# Fitting a nanobody to a winged helix protein

How can a binder cover a row of aromatic rings while satisfying the charges beside them? That is the problem posed by this site on a winged helix DNA-binding domain-containing protein from Streptosporangiaceae. A helix mixes phenylalanines with aspartates, while nearby strands present tyrosines, a glutamate and an arginine. All structures and binding outcomes here are computed predictions, not measurements.

Target sequence: MSRKPSLAQRAVLERCRDEQVWYDYLHPRRSGVGARTFDALFDAGWIAYGGERGSSRLLVLTEAGRAVLDAEDAS

Starting nanobody: QVQLQESGGGLEQAGDSLRLSCAASGLVFSPFAMGWFRQAPGKEREFVAYINYNGGITYYTNSVKGRFTISRDNAKNTVYLQMNSLKPEDTAVYYCARGSALIIGFDEEDYDYWGQGTQVTVSS

Folding the sequences together gives this model.
Amino acid sequence: MSRKPSLAQRAVLERCRDEQVWYDYLHPRRSGVGARTFDALFDAGWIAYGGERGSSRLLVLTEAGRAVLDAEDAS
Amino acid sequence: QVQLQESGGGLEQAGDSLRLSCAASGLVFSPFAMGWFRQAPGKEREFVAYINYNGGITYYTNSVKGRFTISRDNAKNTVYLQMNSLKPEDTAVYYCARGSALIIGFDEEDYDYWGQGTQVTVSS
Repeated sequence: MSRKPSLAQRAVLERCRDEQVWYDYLHPRRSGVGARTFDALFDAGWIAYGGERGSSRLLVLTEAGRAVLDAEDAS
Repeated sequence: QVQLQESGGGLEQAGDSLRLSCAASGLVFSPFAMGWFRQAPGKEREFVAYINYNGGITYYTNSVKGRFTISRDNAKNTVYLQMNSLKPEDTAVYYCARGSALIIGFDEEDYDYWGQGTQVTVSS
């Protein structure tokens, strides 16, 4: 059964598609809601860690994450 | 149905070493942080150790620093706790837990999946 992203999840996927999203693990954000959104995207297999720069990691769409966005746009 | 399974607990003498393992199945492991907690009889469950997704960041509660080492093997979906120089006050049920991919977690609320625990008993 195909899975649809929530509004918040879709917004993050669109950011990862449209810009480079870097996460600095030495200065983590404190947000239970934000953390759940990112964790859900990792859990779904829609985002992954990309390249790194010092203490920062790039967040990238997986092929599955790209496919989820493309399926919504094609409707 | 088993998501996180701890193993390696047992009865030890003070000064001994023990290695705990926690294997994940049926859940996504590699991009997530992992933690160990422990609960002594009559006490609340407390944070012991944290490791981020690739092992680049670790944290320990003060009472175990220099004695315990957390590590992980993402190819085996497993996190470990090497426990050296054991003390009677280390006696507890030890739990592994999956944390956030991005946020460093020191509290139970920062972890979404929990193992059933393994008993560690240290006699003097």

Numbering is sequential along each chain, not by an antibody scheme. The nanobody's CDR1 and CDR3 loops reach the helix, and CDR2 lies against the target's Tyr25, Tyr49 and Arg57. Each variant is built on and compared with the running best, initially the starting design.

## Charged and aromatic partners

Does Y53H+I104G damage binding?

Result: It does; predicted binding suffers. The binder's Tyr53 had rested against target Tyr49 and Arg57, hydrogen-bonding to the arginine, while CDR3's Ile104 touched target Pro28. Both swaps shrink a contacting side chain, but the variant cannot be placed reliably, and neither can be blamed alone.

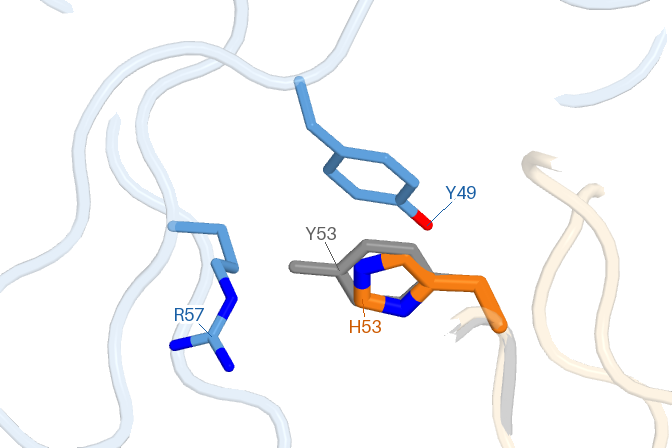
Y53H is laid onto the earlier pose, with the old side chain gray, the new one orange, and target Tyr49 and Arg57 blue. Only one of the repeated predictions is pictured each time, with dashes for its possible hydrogen bonds; the text counts only contacts that most of the models share.

After R98L, does the binder attach better?

Result: No, it is predicted to attach less well. CDR3's Arg98 had formed a salt bridge with Asp43 on the target helix. The new pose is uncertain, but neutral leucine cannot supply that charge pairing, which plausibly explains the loss.

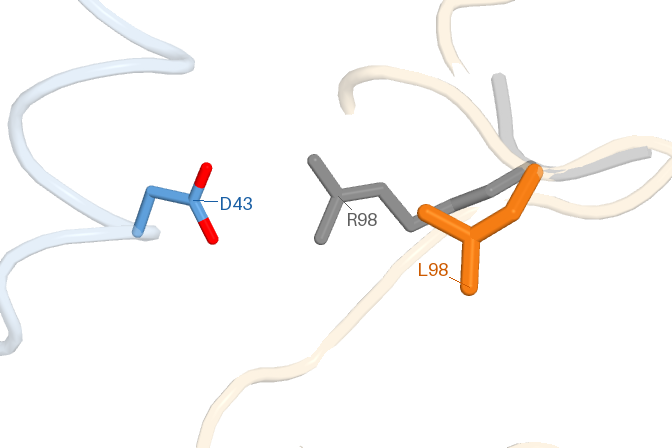
R98L is overlaid on the earlier pose beside target Asp43.

Is the S100K variant a stronger binder than the running best?

Result: No, it is modelled as weaker. CDR3's Ser100 had hydrogen-bonded to target Asp39. Lysine might seem a natural partner for aspartate, yet no dependable pose emerges. Its long, flexible chain may fit poorly so close to the helix.

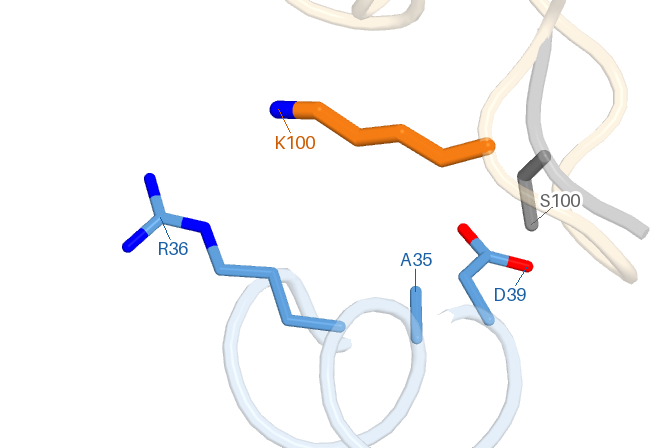
S100K is laid onto the earlier pose near target Ala35, Arg36 and Asp39.

After F32Y+Y53F, does the nanobody bind more or less avidly?

Result: Less avidly, the prediction suggests. One swap adds a hydroxyl to CDR1's Phe32, which lay against target Asp39, Phe42 and Asp43. The other removes the hydroxyl from binder Tyr53, a hydrogen-bond partner of target Arg57. The new contacts are unclear, and the two effects cannot be separated here.

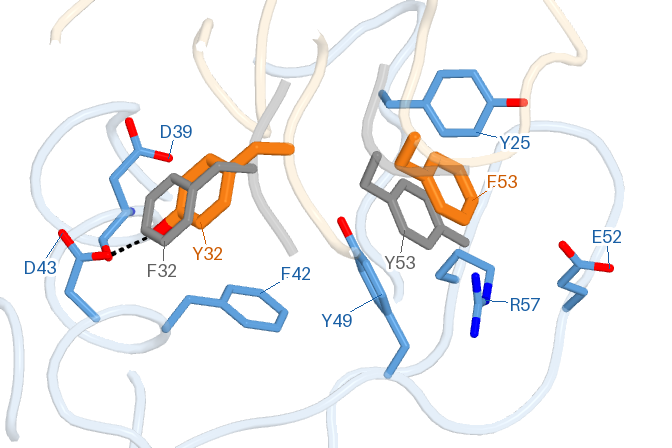
F32Y+Y53F is shown with target Asp39, Phe42, Asp43, Tyr49 and Arg57.

Does I57P+I104E leave binding increased, decreased or unchanged?

Result: Decreased, as computed. The binder's Ile57 and Ile104 had touched target Tyr25 and Pro28, respectively. Proline restricts the backbone and glutamate brings charge to a nonpolar contact, so either could hurt; there is no trustworthy pose to consult.

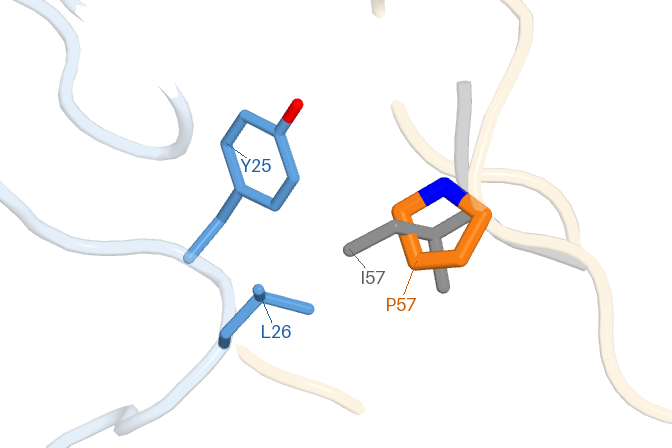
I57P is overlaid on the earlier pose near target Tyr25 and Leu26.

How does predicted affinity change with Y53H alone?

Result: Predicted affinity falls. In this background, the shorter histidine apparently cannot replace tyrosine's packing against target Tyr49 and Arg57 or its hydrogen bond to the arginine. Where it settles is unresolved.

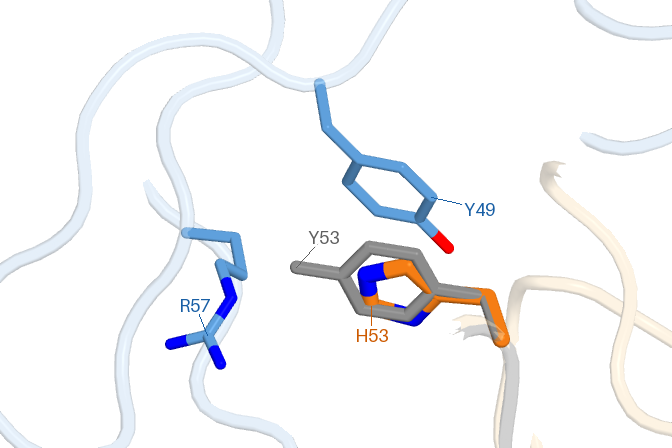
Y53H is laid onto the earlier pose beside target Tyr49 and Arg57.

## Along the helix and its neighbours

Does A101L harm binding?

Result: It does; modelled binding weakens. CDR3's Ala101 had touched target Phe42 while its backbone hydrogen-bonded to target Asp39 and Tyr49. Such a close approach probably leaves little room for leucine, although the variant's placement is too doubtful to confirm crowding.

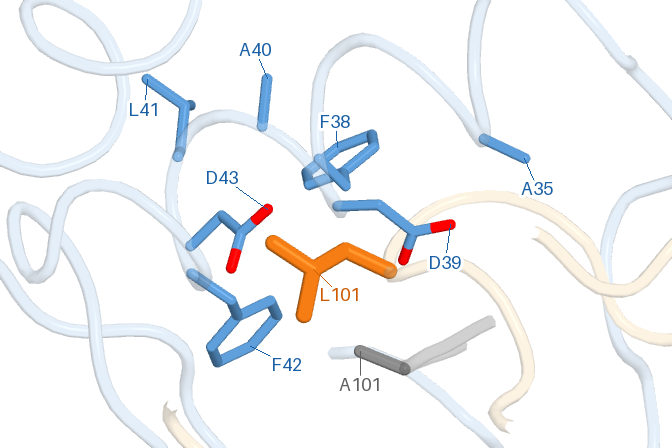
A101L is overlaid on the earlier pose near target Phe38, Asp39 and Phe42.

Does P31L+L102W help the binder attach?

Result: No, poorer attachment is predicted. CDR1's Pro31 had contacted target Phe42 and Tyr49, and CDR3's Leu102 target Tyr23 and Phe38, each making a backbone hydrogen bond to its tyrosine. Extra bulk at either position might disturb this fit, but no clear arrangement emerges.

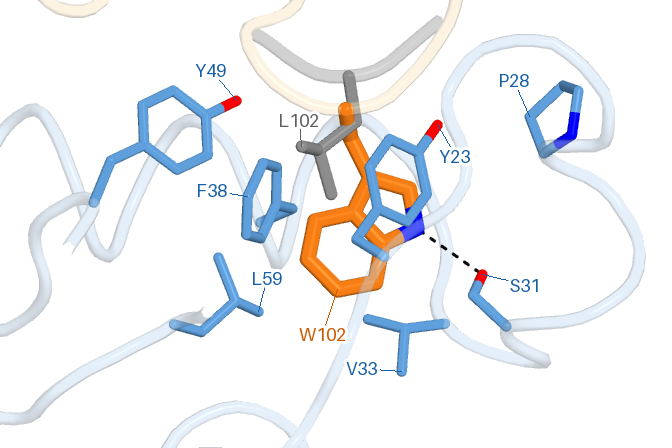
L102W is shown among target Tyr23, Pro28, Phe38, Tyr49 and Leu59.

Does F32Y alone make a stronger binder?

Result: No, it is expected to be weaker. The only addition is a hydroxyl on the binder ring that lay against target Asp39, Phe42 and Asp43. That group may be costly to fit or bury, though the pose is unreliable.

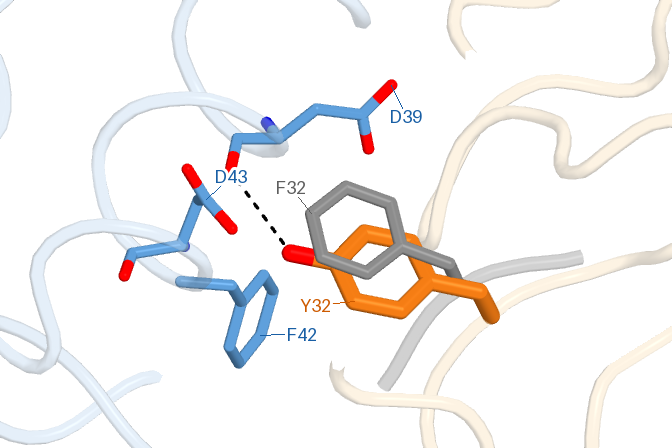
F32Y is shown beside target Asp39, Phe42 and Asp43.

After Y53H+S100H, is binding more or less avid?

Result: Far more avid, by prediction, and this variant becomes the running best. Binder His100 keeps serine's hydrogen bond to target Asp39 and adds packing against Ala35 and Asp39. Binder His53 still touches target Tyr49 and Arg57, without the hydrogen bond to Arg57, and binder Leu102 loses its backbone bond to target Tyr23.

Because Y53H alone is unfavorable, S100H makes the difference in this pair, probably by combining a polar bond with a ring's packing surface. Whether it would help without His53 is untested.

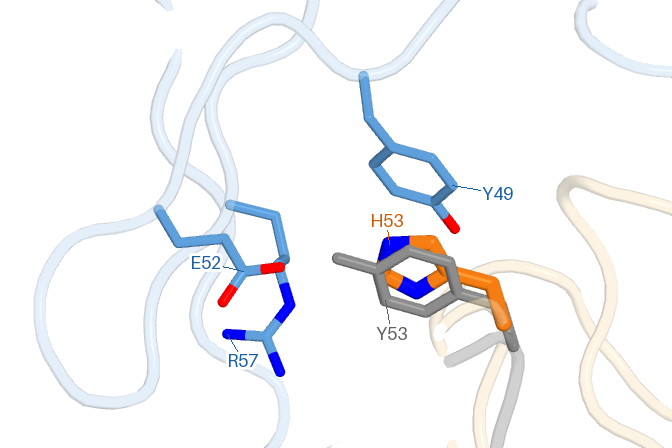
Y53H is shown with target Tyr49, Glu52 and Arg57.

Is binding increased, decreased or unchanged by L102Y?

Result: Greatly decreased in the prediction. In the running best, binder Leu102 nestles among target Tyr23, Phe38, Phe42, Tyr49 and Leu59. The variant has no convincing pose; a long, rigid ring with a polar tip probably suits this hydrophobic pocket poorly.

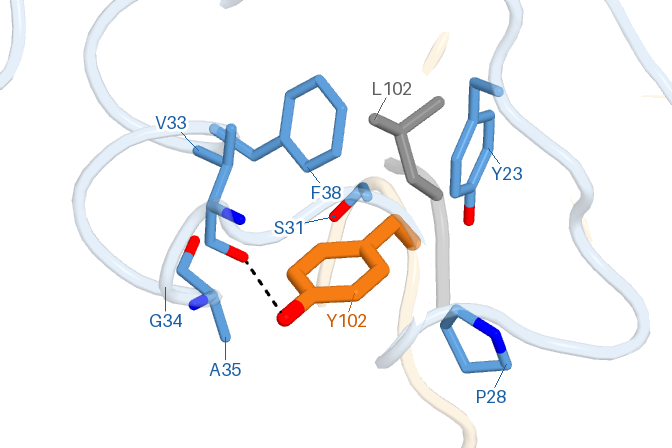
L102Y is shown near target Tyr23, Pro28, Ala35 and Phe38.

What does N52Y+L102I do to predicted affinity?

Result: It falls. Binder Asn52 only grazed target Arg57, whereas Tyr52 leans on target Tyr25, and binder His100 gains contact with target Arg36. Binder Ile102 stays in the pocket but loses target Tyr49. Its different branching may fill the space less well, though either swap could be responsible.

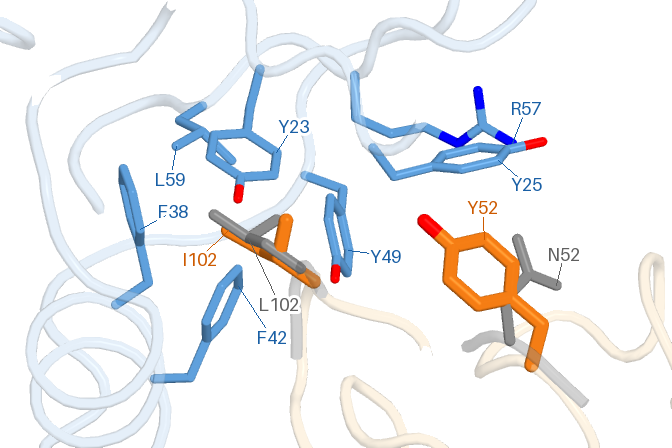
N52Y+L102I is shown with target Tyr23, Tyr25, Phe38, Phe42, Tyr49 and Leu59.

## CDR2 and CDR3 around the strands

Does N54D damage binding?

Result: It doesn't; predicted binding improves, and the swap is carried forward. Binder Asn54 had hydrogen-bonded to target Glu52. Asp54 instead forms a salt bridge with target Arg57, and binder Leu102 regains its backbone bond to target Tyr23. These gains seem to outweigh placing a negative charge near Glu52.

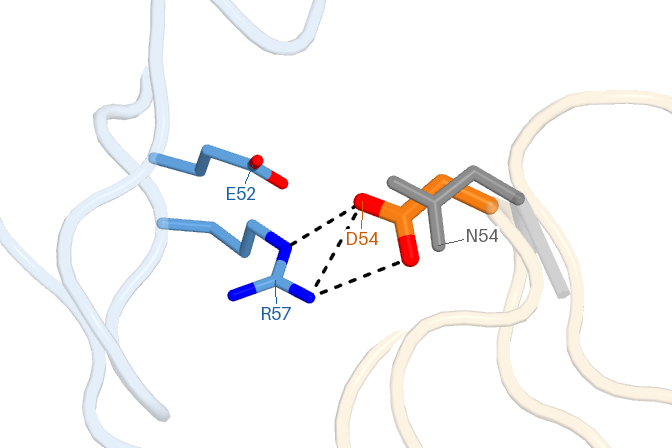
N54D is shown with target Glu52 and Arg57.

With Asp54 in the binder, does L102Y improve attachment?

Result: No, modelled attachment is far poorer. Binder Tyr102 keeps target Tyr23 and Phe38 and reaches Pro28, but gives up Phe42, Tyr49, Leu59 and the backbone bond to Tyr23. Binder Pro31 also loses its backbone bond to target Tyr49. The ring apparently cannot sit where leucine does.

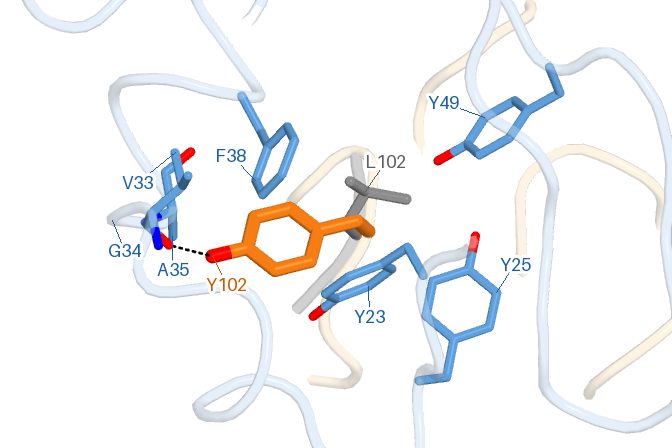
L102Y is shown among target Tyr23, Tyr25, Phe38 and Tyr49.

Is the Y50E variant stronger than the running best?

Result: No, it is predicted to be weaker. CDR2's Tyr50 only brushed target Tyr25, and glutamate finds no lasting partner. Binder Ile103 moves from target Pro28 to Tyr23, while binder Leu102 loses its backbone bond to that tyrosine. Tyr50 may therefore help indirectly, by supporting CDR3.

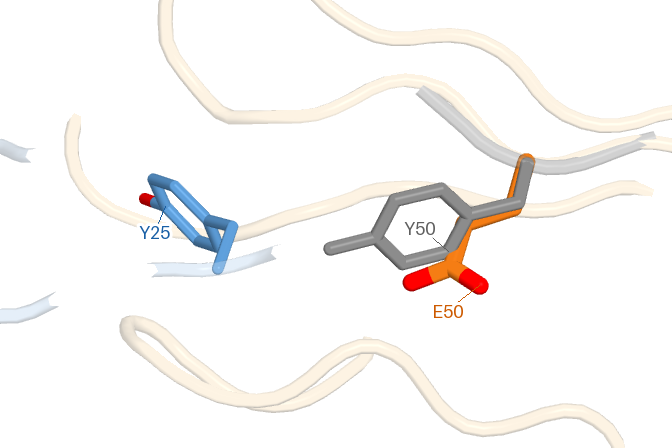
Y50E is shown near target Tyr25.

After N52V+R98Y, does the nanobody bind more or less avidly?

Result: Much less avidly, according to the prediction. Binder Asn52 had been resting on target Tyr25, and binder Arg98 pairing with target Asp43. Losing the salt bridge fits the R98L result, but valine may contribute too, and the new geometry is uncertain.

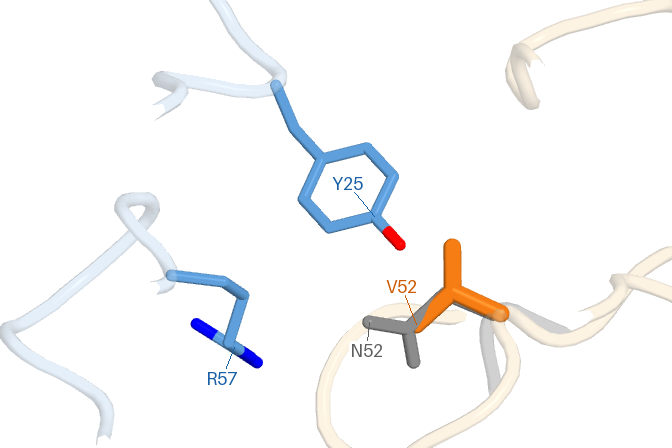
N52V is laid onto the earlier pose near target Tyr25 and Arg57.

Does H53D increase binding, decrease it or leave it unchanged?

Result: Computed binding decreases. In the running best, binder His53 hydrogen-bonds to target Tyr25 and lies against Tyr49 and Arg57. Aspartate keeps the Tyr49 contact and gains a salt bridge to Arg57, but loses the Tyr25 bond. Among other shifts, binder Leu102 loses its backbone bond to target Tyr23, and binder Asp112 approaches the like-charged target Asp39. The added bridge apparently cannot repay these costs.

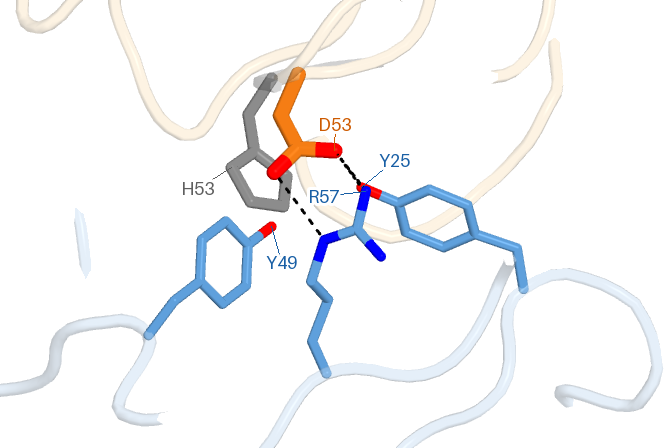
H53D is shown with target Tyr25, Tyr49 and Arg57.

How does predicted affinity respond to I103P?

Result: It rises sharply, and this variant becomes the running best. CDR3's Ile103 had touched target Pro28 and Ala35; proline keeps only Ala35. Binder Asn52 gains a hydrogen bond to target Tyr25, while binder Ala101 and Leu102 lose backbone bonds to target Tyr25 and Tyr23, respectively. These contacts do not explain so large a gain. Proline may hold the loop in a favorable shape.

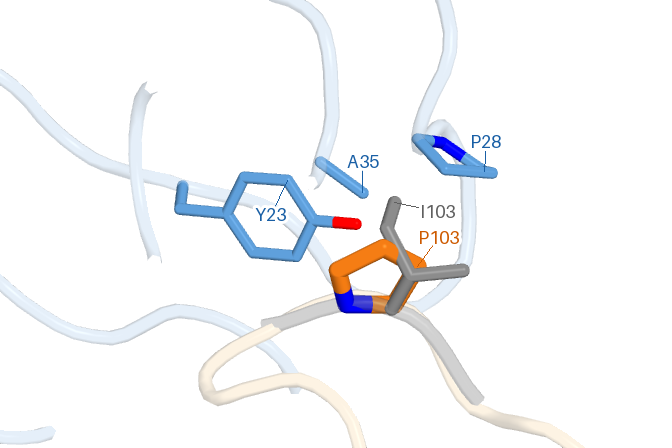
I103P is shown near target Tyr23, Pro28 and Ala35.

Does N52Y+D54E harm binding?

Result: It does; predicted binding suffers badly. Binder Tyr52 still touches target Tyr25 but hydrogen-bonds to Tyr23 instead. Binder Glu54 keeps the salt bridge to target Arg57 and presses against Tyr25 and Arg57. The pose shifts: despite some new contacts, binder Pro31 loses its hold on target Tyr49, and binder His53 switches its hydrogen bond from target Tyr25 to Tyr49. One or both larger side chains may push the nanobody out of position.

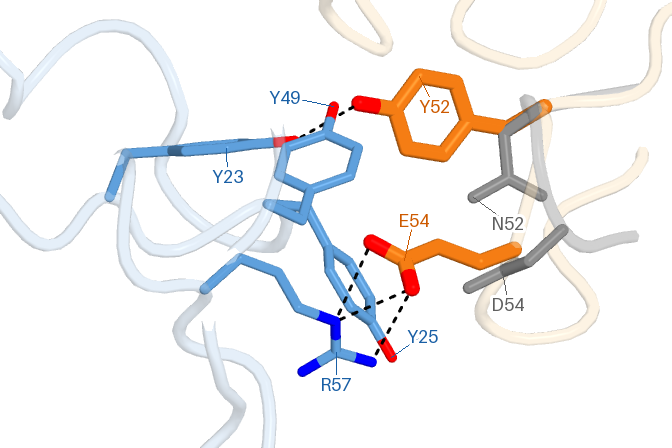
N52Y+D54E is shown near target Tyr23, Tyr25, Tyr49 and Arg57, with the old binder laid onto the new pose.

## The whole interface

The best design overall carries Y53H+N54D+S100H+I103P. It is predicted to bind far better than the start, with a confidently modelled interface.

Final nanobody: QVQLQESGGGLEQAGDSLRLSCAASGLVFSPFAMGWFRQAPGKEREFVAYINHDGGITYYTNSVKGRFTISRDNAKNTVYLQMNSLKPEDTAVYYCARGHALPIGFDEEDYDYWGQGTQVTVSS

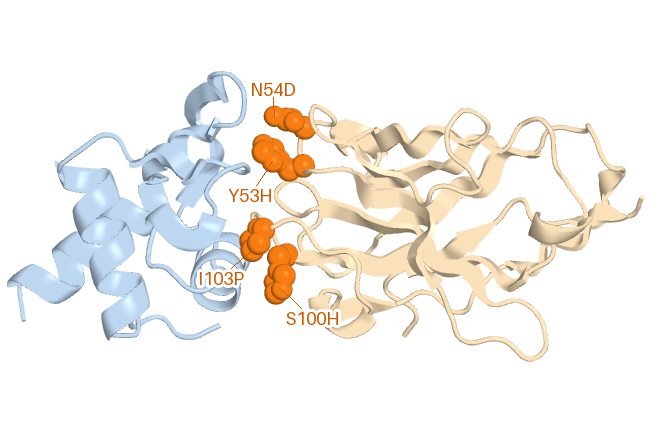
The final complex shows the target in pale blue, the binder in pale orange, and the side chains changed by Y53H+N54D+S100H+I103P as orange spheres.

Against the target helix, the predictions favor a closely fitted CDR3: Arg98 to pair with target Asp43, His100 to pack and hydrogen-bond at target Asp39, a small Ala101, Leu102 in the hydrophobic pocket, and proline at 103. In CDR1, they favor keeping Pro31 and Phe32 against target Phe42.

In CDR2, they favor modestly sized polar residues: Asn52 and His53 to hydrogen-bond with target Tyr25, and Asp54 to pair with target Arg57. The binder's His53 is supported only alongside His100, and its Tyr50 is worth keeping despite little direct contact.

They disfavor removing the binder's charge at 98, lysine at 100, bulk at 101, aromatic rings at 102, a hydroxyl at 32, aspartate at 53, and enlarging 52 and 54 together. On this target, a complementary charge is predicted to help only where the side chain carrying it also fits.